An asparagine in a loop between helices marks this site, with a glycine and a valine just before it and an arginine and a histidine just after. The target is a lysozyme from Gammaproteobacteria, possibly one domain of it, and the binder is a nanobody. All structures and outcomes here are computed, and none has been checked by experiment.

Target sequence: MSHAKKISNDFAPGPELYVRVRQGFVGQDSSLNRWCIENGVNRHSAMSCLKGVWNGPKGRALRQKIIEASGISN

Starting nanobody: EVQLVESGGGLVQPGGSLRLSCAASGRTSRIEEAGWFRQAPGKGRELVASILITADNTYYPDSVEGRFTISRDNAKRMVYLQMNSLRAEDTAVYYCAAIEDLDETEDYDYWGQGTQVTVSS

In silico complex, binder last:
Amino acid sequence: MSHAKKISNDFAPGPELYVRVRQGFVGQDSSLNRWCIENGVNRHSAMSCLKGVWNGPKGRALRQKIIEASGISN
Amino acid sequence: EVQLVESGGGLVQPGGSLRLSCAASGRTSRIEEAGWFRQAPGKGRELVASILITADNTYYPDSVEGRFTISRDNAKRMVYLQMNSLRAEDTAVYYCAAIEDLDETEDYDYWGQGTQVTVSS
């Protein structure tokens, strides 16, 4: 393994990313909604940024944070 | 159990404003999120605003952003929707909803009976 859990802009936003992120949290015996509540993030904003509807600098930053938390990888 | 009762709906002219109120009663201490939904005739129910009760984070879809503001008064167990610059397409029944669970689904646990908003010239 050349790099452990390196997070980058490799994930394209869209419905598939949203599904993969949710699957990642389920694999941790948790949920995206629980992560959002625990981190003070509105879950609808999380969904919007993962789907690419919200794609400005702050939306991209939140997307990266959520992808990292979900533990998914390419 | 939690009970939600909406008020403040009515008839208003385009460009006007209305403030909707949602009174919560019962065991409200575990509510983590509240939202406002609307349903126009022949259409599905859509989220127009949500707010985290404990963290003050809000969300609005593009269709209402800049015109609608959700707010809360935890001491009075109230959630509000301020609707400004109203348009005919905002005509709908508006519902207050609340959630207690850390569930992956989008399902809200509690719903009010709805209040009619009609925007007509």
């Amino acid at each position: 393994m050349s790099h452990a859990k390196k997070i980058s802009n490799d994930f394209a936003p869209g419905p598939e990313l949203y599904v993969r992120v949710r699957q990642g949290f389920v694999g941790q015996d948790s949920s995206l909604n629980r992560w959002c509540i625990e981190n003070g993030v509105n879950r609808h904003s999380a969904m919007s940024c993962l789907k690419g509807v919200w794609n400005g600098p702050k939306g991209r930053a939140l997307r990266q944070k959520i992808i990292e938390a979900s533990g998914i990888s390419n | 159990e939690v009970q939600l009762v909406e008020s403040g709906g009515g008839l208003v002219q385009p460009g006007g404003s209305l403030r909707l109120s949602c009174a919560a009663s019962g065991r409200t201490s575990r509510i983590e999120e509240a939202g406002w939904f609307r349903q126009a005739p022949g259409k599905g129910r859509e989220l127009v605003a949500s707010i985290l009760i404990t963290a003050d984070n809000t969300y609005y879809p593009d269709s209402v952003e800049g015109r609608f503001t959700i707010s809360r008064d935890n001491a009075k167990r109230m959630v509000y929707l301020q609707m400004n610059s109203l348009r005919a397409e905002d005509t709908a029944v508006y519902y207050c909803a609340a959630i207690e669970d850390l569930d992956e689904t989008e399902d809200y646990d509690y719903w009010g009976q709805g209040t009619q908003v009609t925007v007509s010239s």

Numbering runs sequentially along each chain and follows no antibody scheme. At the start, the nanobody's CDR2 lies along the target's Gly40, Val41 and Asn42 loop. In CDR1, Glu33 forms a salt bridge with target Arg43, while in CDR3, Leu102 rests on target Arg34 and Ile37. Framework Leu47 lies against target His44. Each candidate is built from the incumbent, the best design so far, and compared with it. Swaps are always in the nanobody.

Ser50 to Ala and Ala55 to Pro in CDR2, with Tyr108 to Arg in CDR3, are predicted to impair binding. Ser50 had hydrogen bonded to target Asn42 and His44, and Tyr108 had leaned on His44. Alanine lacks the hydroxyl, proline restricts the backbone, and arginine brings positive charge near target Arg43. Any of these could matter, but the candidate has no reliable pose to examine. The starting design stays.

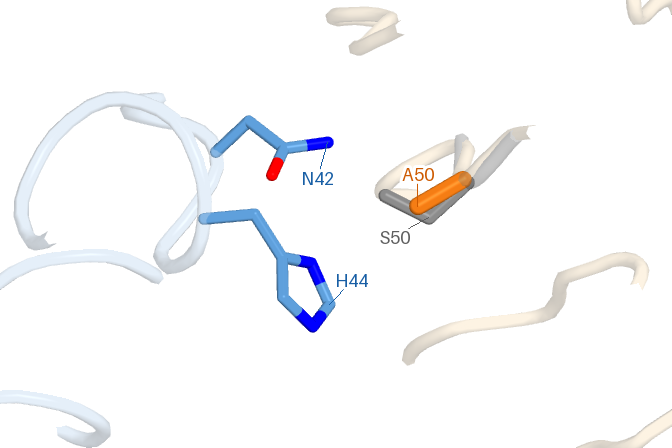
Ser50 to Ala, laid onto the earlier pose beside target Asn42 and His44, with the old side chain gray, the new one orange and the target's residues blue. Only one of the repeated predictions is pictured each time, with dashes for its possible hydrogen bonds; a bond that most other predictions lack is treated as absent in the text.

Glu32 to Asp in CDR1 and Tyr59 to Trp in CDR2 are predicted to be highly advantageous. The shorter Asp32 mostly withdraws from target Ile37, while Trp59 keeps the tyrosine's contact with target His44 and extends to Ser45. In CDR3, Leu102 gains a backbone hydrogen bond to target Asn33, and Asp103 bonds to target Ser31. A broader ring may cover the helix better, and a shorter acid may ease a mismatch with a hydrophobic side chain, but the effects are not separated. Both swaps enter the incumbent.

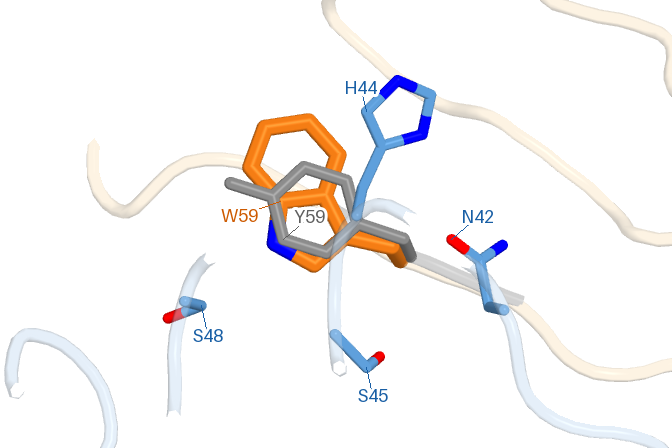
Tyr59 to Trp, with target Asn42, His44, Ser45 and Ser48.

Asn57 to Ser, alone in CDR2, is predicted to improve binding. Serine preserves the hydrogen bond to the target's Gly40 backbone and the bond from its own backbone to Asn42, and it adds contact with Val41. The smaller polar side chain probably lets the two loops sit closer without giving up their bonds. Ser57 is carried forward.

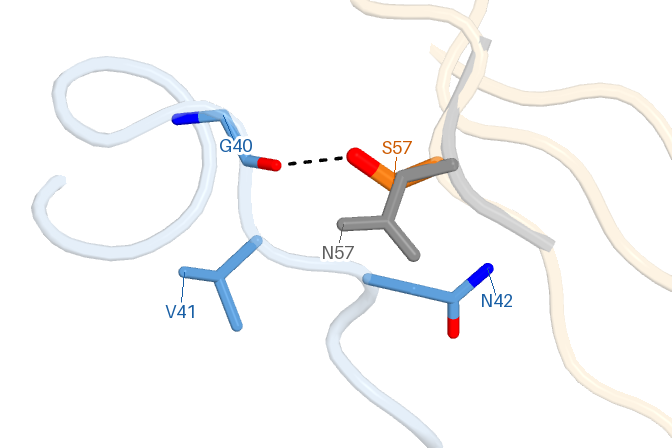
Asn57 to Ser against the target loop of Gly40, Val41 and Asn42.

Leu52 to Asn with Trp59 to Tyr, both in CDR2, is predicted to be very damaging. Leu52 had rested on target Ile37 and Gly40, whereas asparagine only grazes Ile37, and Ser57 loses its bond to Gly40. Tyr59 actually touches more of the target than the tryptophan did, reaching Asn42 and Ser45 as well as His44. Lost hydrophobic cover at 52 is a plausible cause, though the smaller ring may contribute. The incumbent holds.

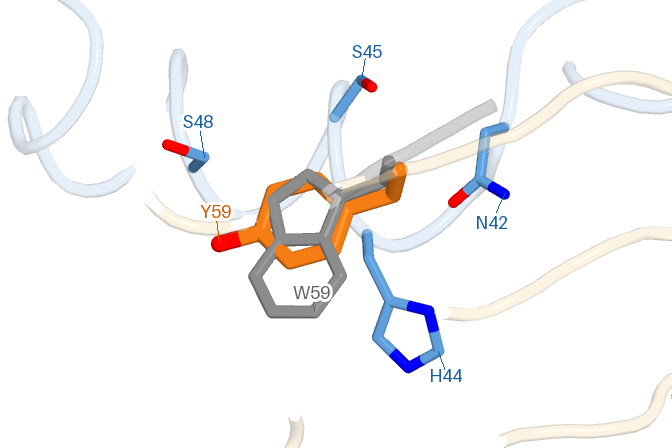
Trp59 to Tyr, shown with target Asn42, His44, Ser45 and Ser48.

Ser57 to Asn, combined with Asp103 to Ala and Thr105 to Ile in CDR3, is predicted to impair binding severely. Restoring asparagine gives up the contact with target Val41. Ala103 still touches target Arg34 but cannot make the aspartate's salt bridge to it or the hydrogen bond to Ser31. Position 105 only brushes target Asn33 either way. Undoing a helpful swap probably explains part of the drop, and the missing acid may add to it. None of the three is kept.

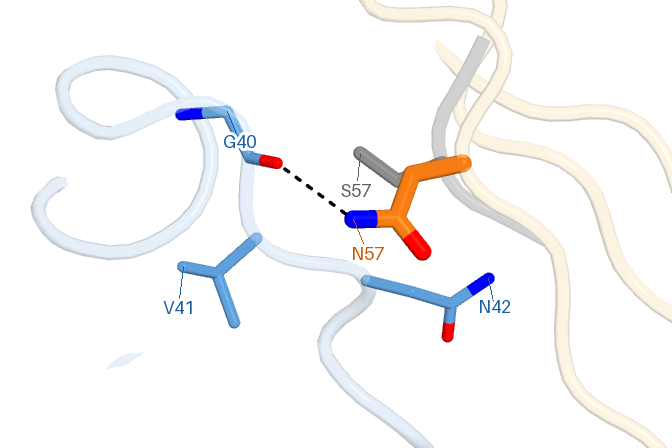
Ser57 to Asn beside target Gly40, Val41 and Asn42.

Ser50 to Gly, with Ile99 to Leu and Thr105 to Gly in CDR3, is predicted to be very harmful. No dependable pose emerges. Ile99 and Thr105 had hardly met the target, while Ser50 had bonded to its Asn42 and His44. Suspicion again falls on the lost hydroxyl, although the new glycines could also loosen their loops. The incumbent is unchanged.

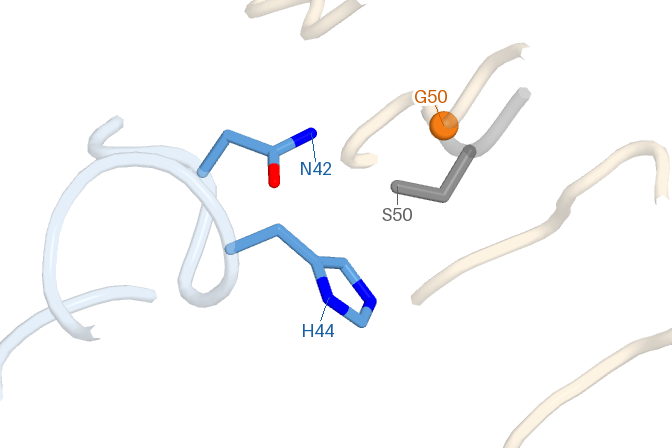
Ser50 to Gly, with target Asn42 and His44.

For Trp59 to Asn, Leu102 to Gln and Thr105 to Gln, the prediction is severe damage. Trp59 had covered target His44, and Leu102 had nestled among target Asn33, Ile37 and Arg43. Amides would replace nonpolar surface at both places, which may be why the model cannot settle on a pose. The candidate is dropped.

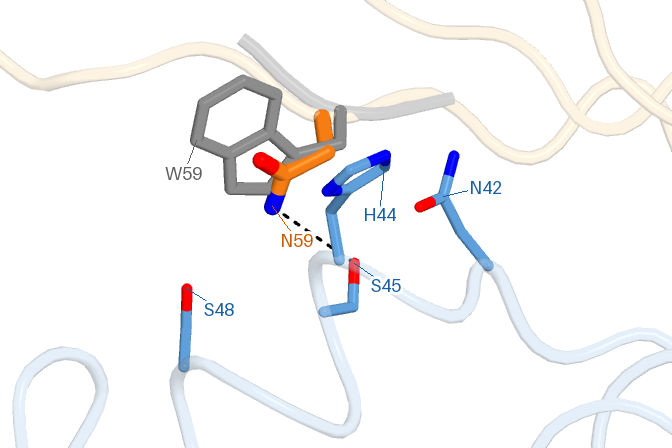
Trp59 to Asn near target Asn42, His44, Ser45 and Ser48.

Ile51 to Thr in CDR2 and Asp103 to Tyr in CDR3 are predicted to be harmful. Position 51 stays at the fringe of target Asn42. Tyr103 lies against target Arg34 and Ile37 but forfeits the salt bridge to Arg34 and the bond to Ser31, while Leu52 slips off Ile37. The added ring may not repay those losses, or threonine may support CDR2 less well. The incumbent stands.

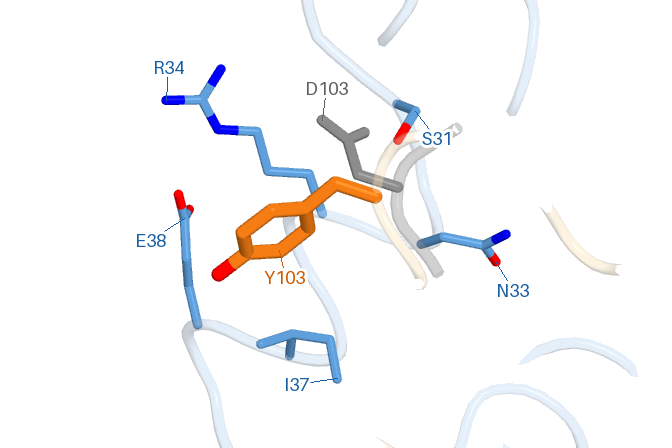
Asp103 to Tyr, with target Ser31, Asn33, Arg34, Ile37 and Glu38.

Leu52 to Met and Ala55 to Ser in CDR2, with Tyr108 to Trp in CDR3, are predicted to be helpful. Met52 lies on target Asn42, where leucine had touched Ile37 and Gly40. Ser55 keeps the alanine's contact with Gly40, and Trp108, like the tyrosine, only skims target Arg43 and His44. Ser57 trades its bond to Gly40 for one to the Asn42 backbone, Trp59 reaches Asn42, and Glu33 replaces Ser50 as the hydrogen bond partner of His44. CDR2 seems to close around the target's asparagine, though no single swap can be credited. All three join the incumbent.

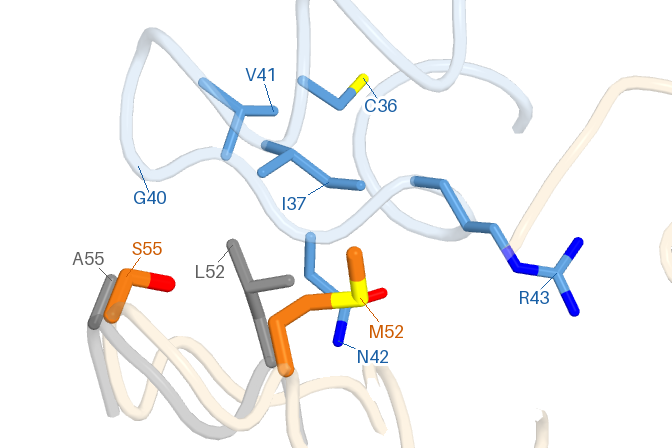
Leu52 to Met and Ala55 to Ser, with target Cys36, Ile37 and Gly40 through Arg43.

Glu100 to Val and Glu104 to Leu, both in CDR3, are predicted to be tolerated, with no real change. Position 100 has no lasting contact before or after. Leu104 abandons the glutamate's salt bridge to target Arg22 and its bond to Ser31, while Asp103 picks up a salt bridge to target Arg34. The lost contacts may be weak or replaceable. With no gain, the incumbent remains.

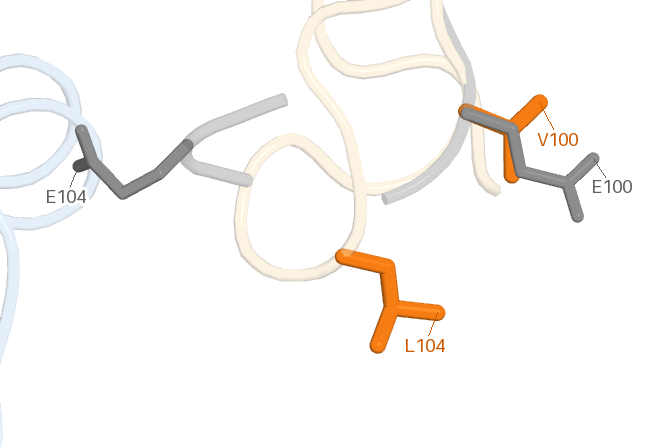
Glu104 to Leu and Glu100 to Val, with the old binder laid onto the new pose and no target residue close enough to draw.

Arg30 to Ser in CDR1 is predicted to be harmless but no better. Neither side chain holds on to the target. Glu104 loses its bonds to target Arg22 and Ser31 even though it is unedited, another sign that they contribute little. Arg30 stays.

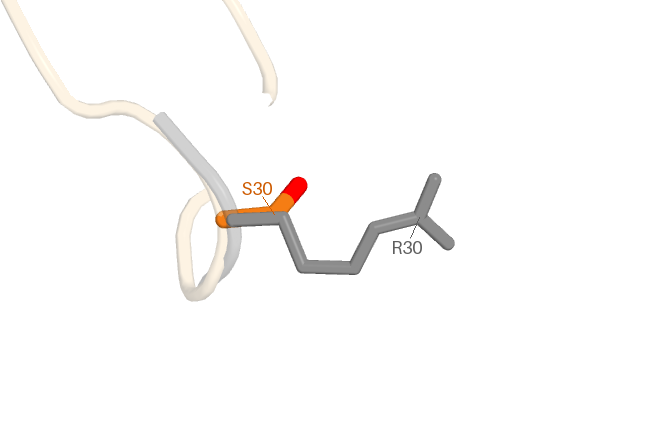
Arg30 to Ser, too far from the target for any of its residues to appear.

Glu33 to Ser in CDR1 is predicted to impair binding sharply. The glutamate had lain along target Arg43, paired with its charge and hydrogen bonded to His44. Serine is short and neutral, and it scarcely reaches Arg43. Asp32 steps in with a salt bridge to Arg43 and Ser50 bonds to His44 again, yet these substitutes fall short, and Ser55, Trp59 and Leu102 each lose some contact. Because this swap comes alone, it gives direct evidence for Glu33, probably for both its reach and its charge. The glutamate is retained.

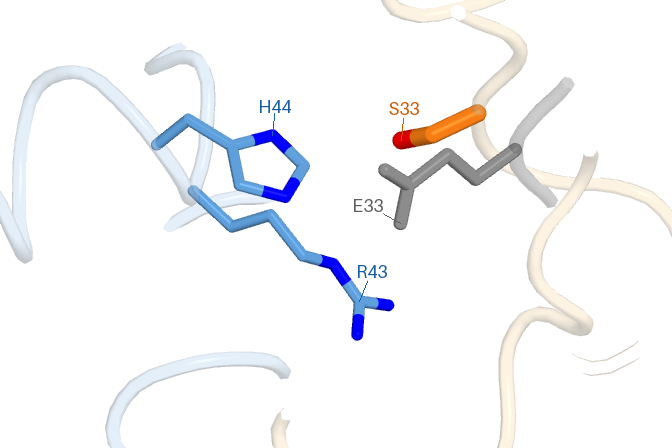
Glu33 to Ser, facing target Arg43 and His44.

Asp107 to Glu in CDR3 leaves predicted binding about level. The charge is conserved and neither acid makes a stable contact with the target, so the extra length has nothing to act on. The swap is not adopted.

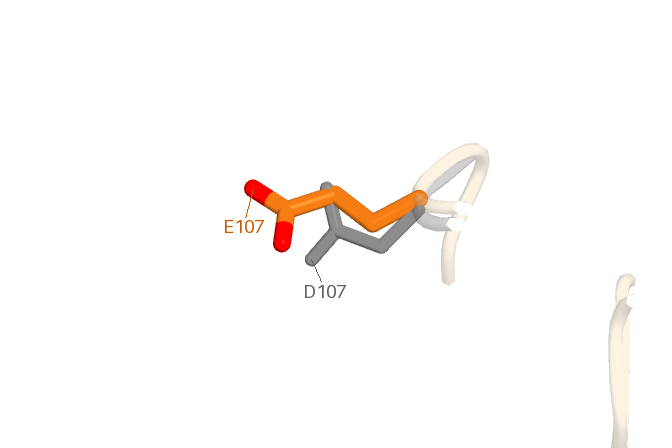
Asp107 to Glu, with no target residue near enough to show.

Ser55 to Arg, Ser57 to Thr and Leu102 to Arg together are predicted to be strongly damaging. Arg55 adds a hydrogen bond to the target's Glu38 backbone. Thr57 touches target Gly40 but no longer packs against Asn42 or bonds to that residue's backbone. Arg102 leaves target Ile37 and Arg43 and only grazes Asn33. A positive side chain is probably a poor fit between a hydrophobic residue and another arginine, and threonine's methyl may crowd the loop. The incumbent is kept.

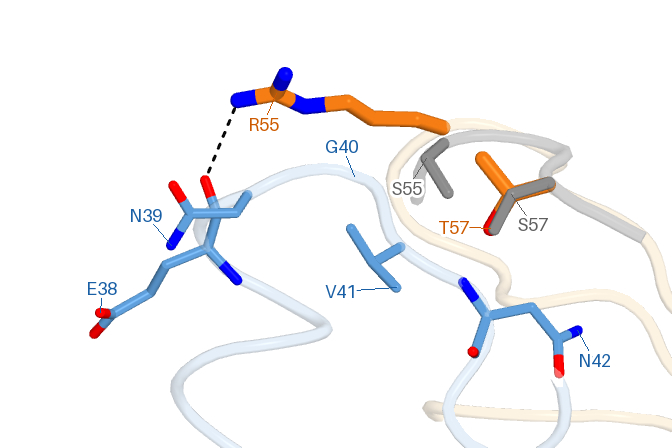
Ser57 to Thr and Ser55 to Arg along target Glu38, Asn39, Gly40, Val41 and Asn42.

Thr54 to Arg in CDR2, with Glu100 to Val and Asp109 to Gln in CDR3, is predicted to be tolerated without benefit. Arg54 reaches target Ile37, which threonine did not, while positions 100 and 109 remain out of contact. Glu104 lets go of target Arg22 as Asp103 pairs with Arg34. These changes at the rim appear minor or offsetting, and none is carried forward.

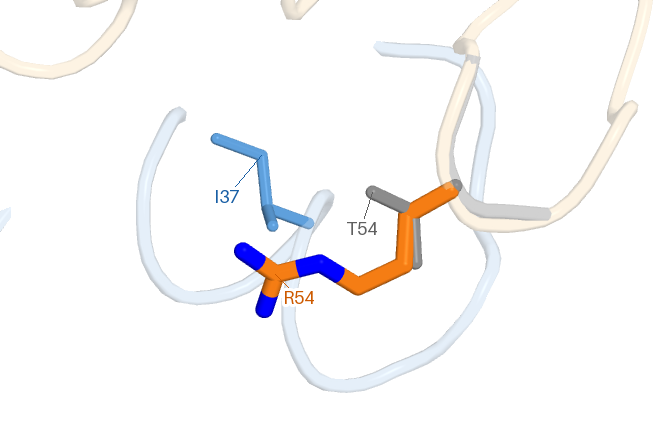
Thr54 to Arg beside target Ile37.

Trp59 to Tyr with Leu102 to Lys is predicted to do substantial harm. Tyr59 keeps the contacts with target Asn42, His44 and Ser45 and adds Ser48, so its contacts do not explain the drop. Lys102, like the arginine before it, withdraws from target Ile37 and Arg43, and Asp103 and Glu106 lose their bonds to target Asn33. This points toward a need for nonpolar bulk at 102, although leucine is never replaced on its own. The incumbent stays.

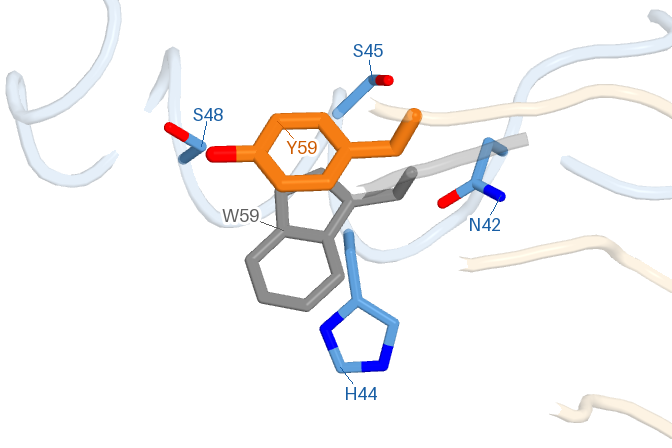
Trp59 to Tyr among target Asn42, His44, Ser45 and Ser48.

Asp107 to Glu paired with Asp109 to Gln is predicted to be harmless and brings no gain. Both positions remain clear of the target. Elsewhere in CDR3, the backbone bond to target Asn33 passes from Asp103 to Leu102 and Glu104 releases target Arg22, suggesting that this loop has several comparable arrangements. Neither swap is kept.

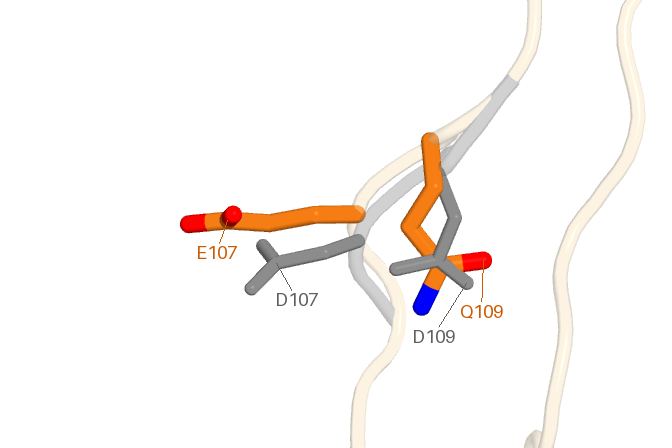
Asp107 to Glu and Asp109 to Gln, with no target residue in drawing range.

Ser50 to Asn, Ser55 to His and Asp103 to His are predicted to impair binding greatly. Asn50 still bonds to target Asn42 and now presses on His44. His55 adds a bond to the target's Val41 backbone, and His103 keeps the backbone bond to target Asn33. Trp59, however, loses Asn42, and Glu104 loses bonds to target Arg22 and Ser31. The contacts do not clearly account for so large a drop, though larger side chains may disturb the fit of CDR2. The candidate is set aside.

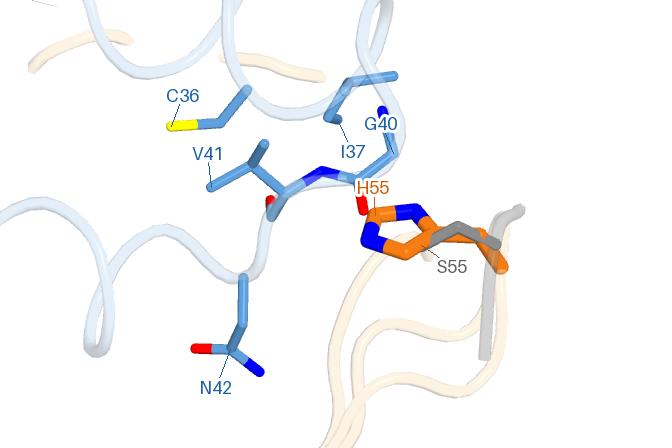
Ser55 to His, with target Cys36, Ile37, Gly40, Val41 and Asn42.

Glu104 to Leu, by itself, is predicted to make little difference. The bonds to target Arg22 and Ser31 disappear, and Asp103 takes up Ser31 and forms a salt bridge with target Arg34. Unlike Glu33, this acid seems dispensable, perhaps because its neighbour can compensate. The incumbent is not displaced.

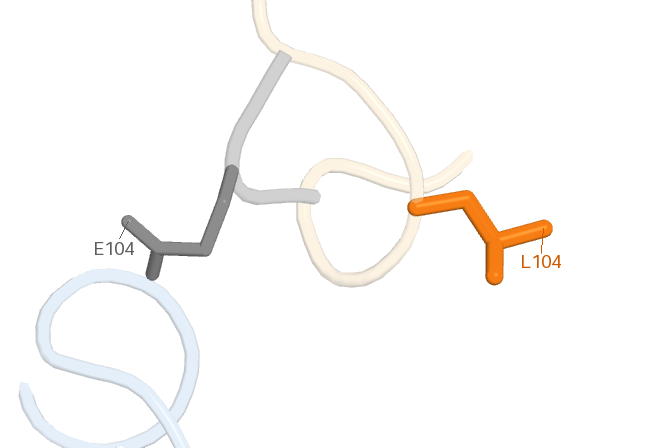
Glu104 to Leu, with the old binder laid onto the new pose and no target residue close enough to show.

The best design overall carries Glu32 to Asp, Leu52 to Met, Ala55 to Ser, Asn57 to Ser, Tyr59 to Trp and Tyr108 to Trp. It is predicted to bind far better than the starting nanobody, and its interface is modelled with confidence.

Final nanobody: EVQLVESGGGLVQPGGSLRLSCAASGRTSRIDEAGWFRQAPGKGRELVASIMITSDSTWYPDSVEGRFTISRDNAKRMVYLQMNSLRAEDTAVYYCAAIEDLDETEDWDYWGQGTQVTVSS

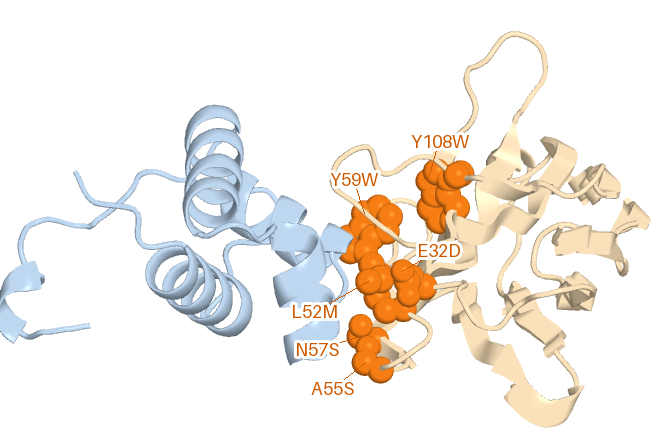
The whole final complex, with the target pale blue, the binder pale orange and the side chains that differ from the start as orange spheres.

The predictions favor a binder that closely grips the target's stretch from Gly40 to Ser45. Single swaps support glutamate over serine at binder position 33, reaching Arg43 and His44, and serine over asparagine at 57, bonding to the target loop. Combined swaps suggest keeping a small hydroxyl at 50 for Asn42, a flexible hydrophobic side chain at 52, a small residue at 55, tryptophan at 59 over His44, and leucine at 102 between Ile37 and Arg43. An acid at 103, near target Ser31 and Arg34, may also help.

The changes to avoid, by these predictions, are removing the acid at 33, putting polar or positive side chains at 102, and altering the size of the serines that face the target loop. Binder positions 30, 54, 100, 104, 107 and 109 tolerate the swaps tried. A salt bridge at the rim can be lost at no predicted cost, and extra contacts there are not expected to make up for a poorer fit around the target's Asn42, Arg43 and His44.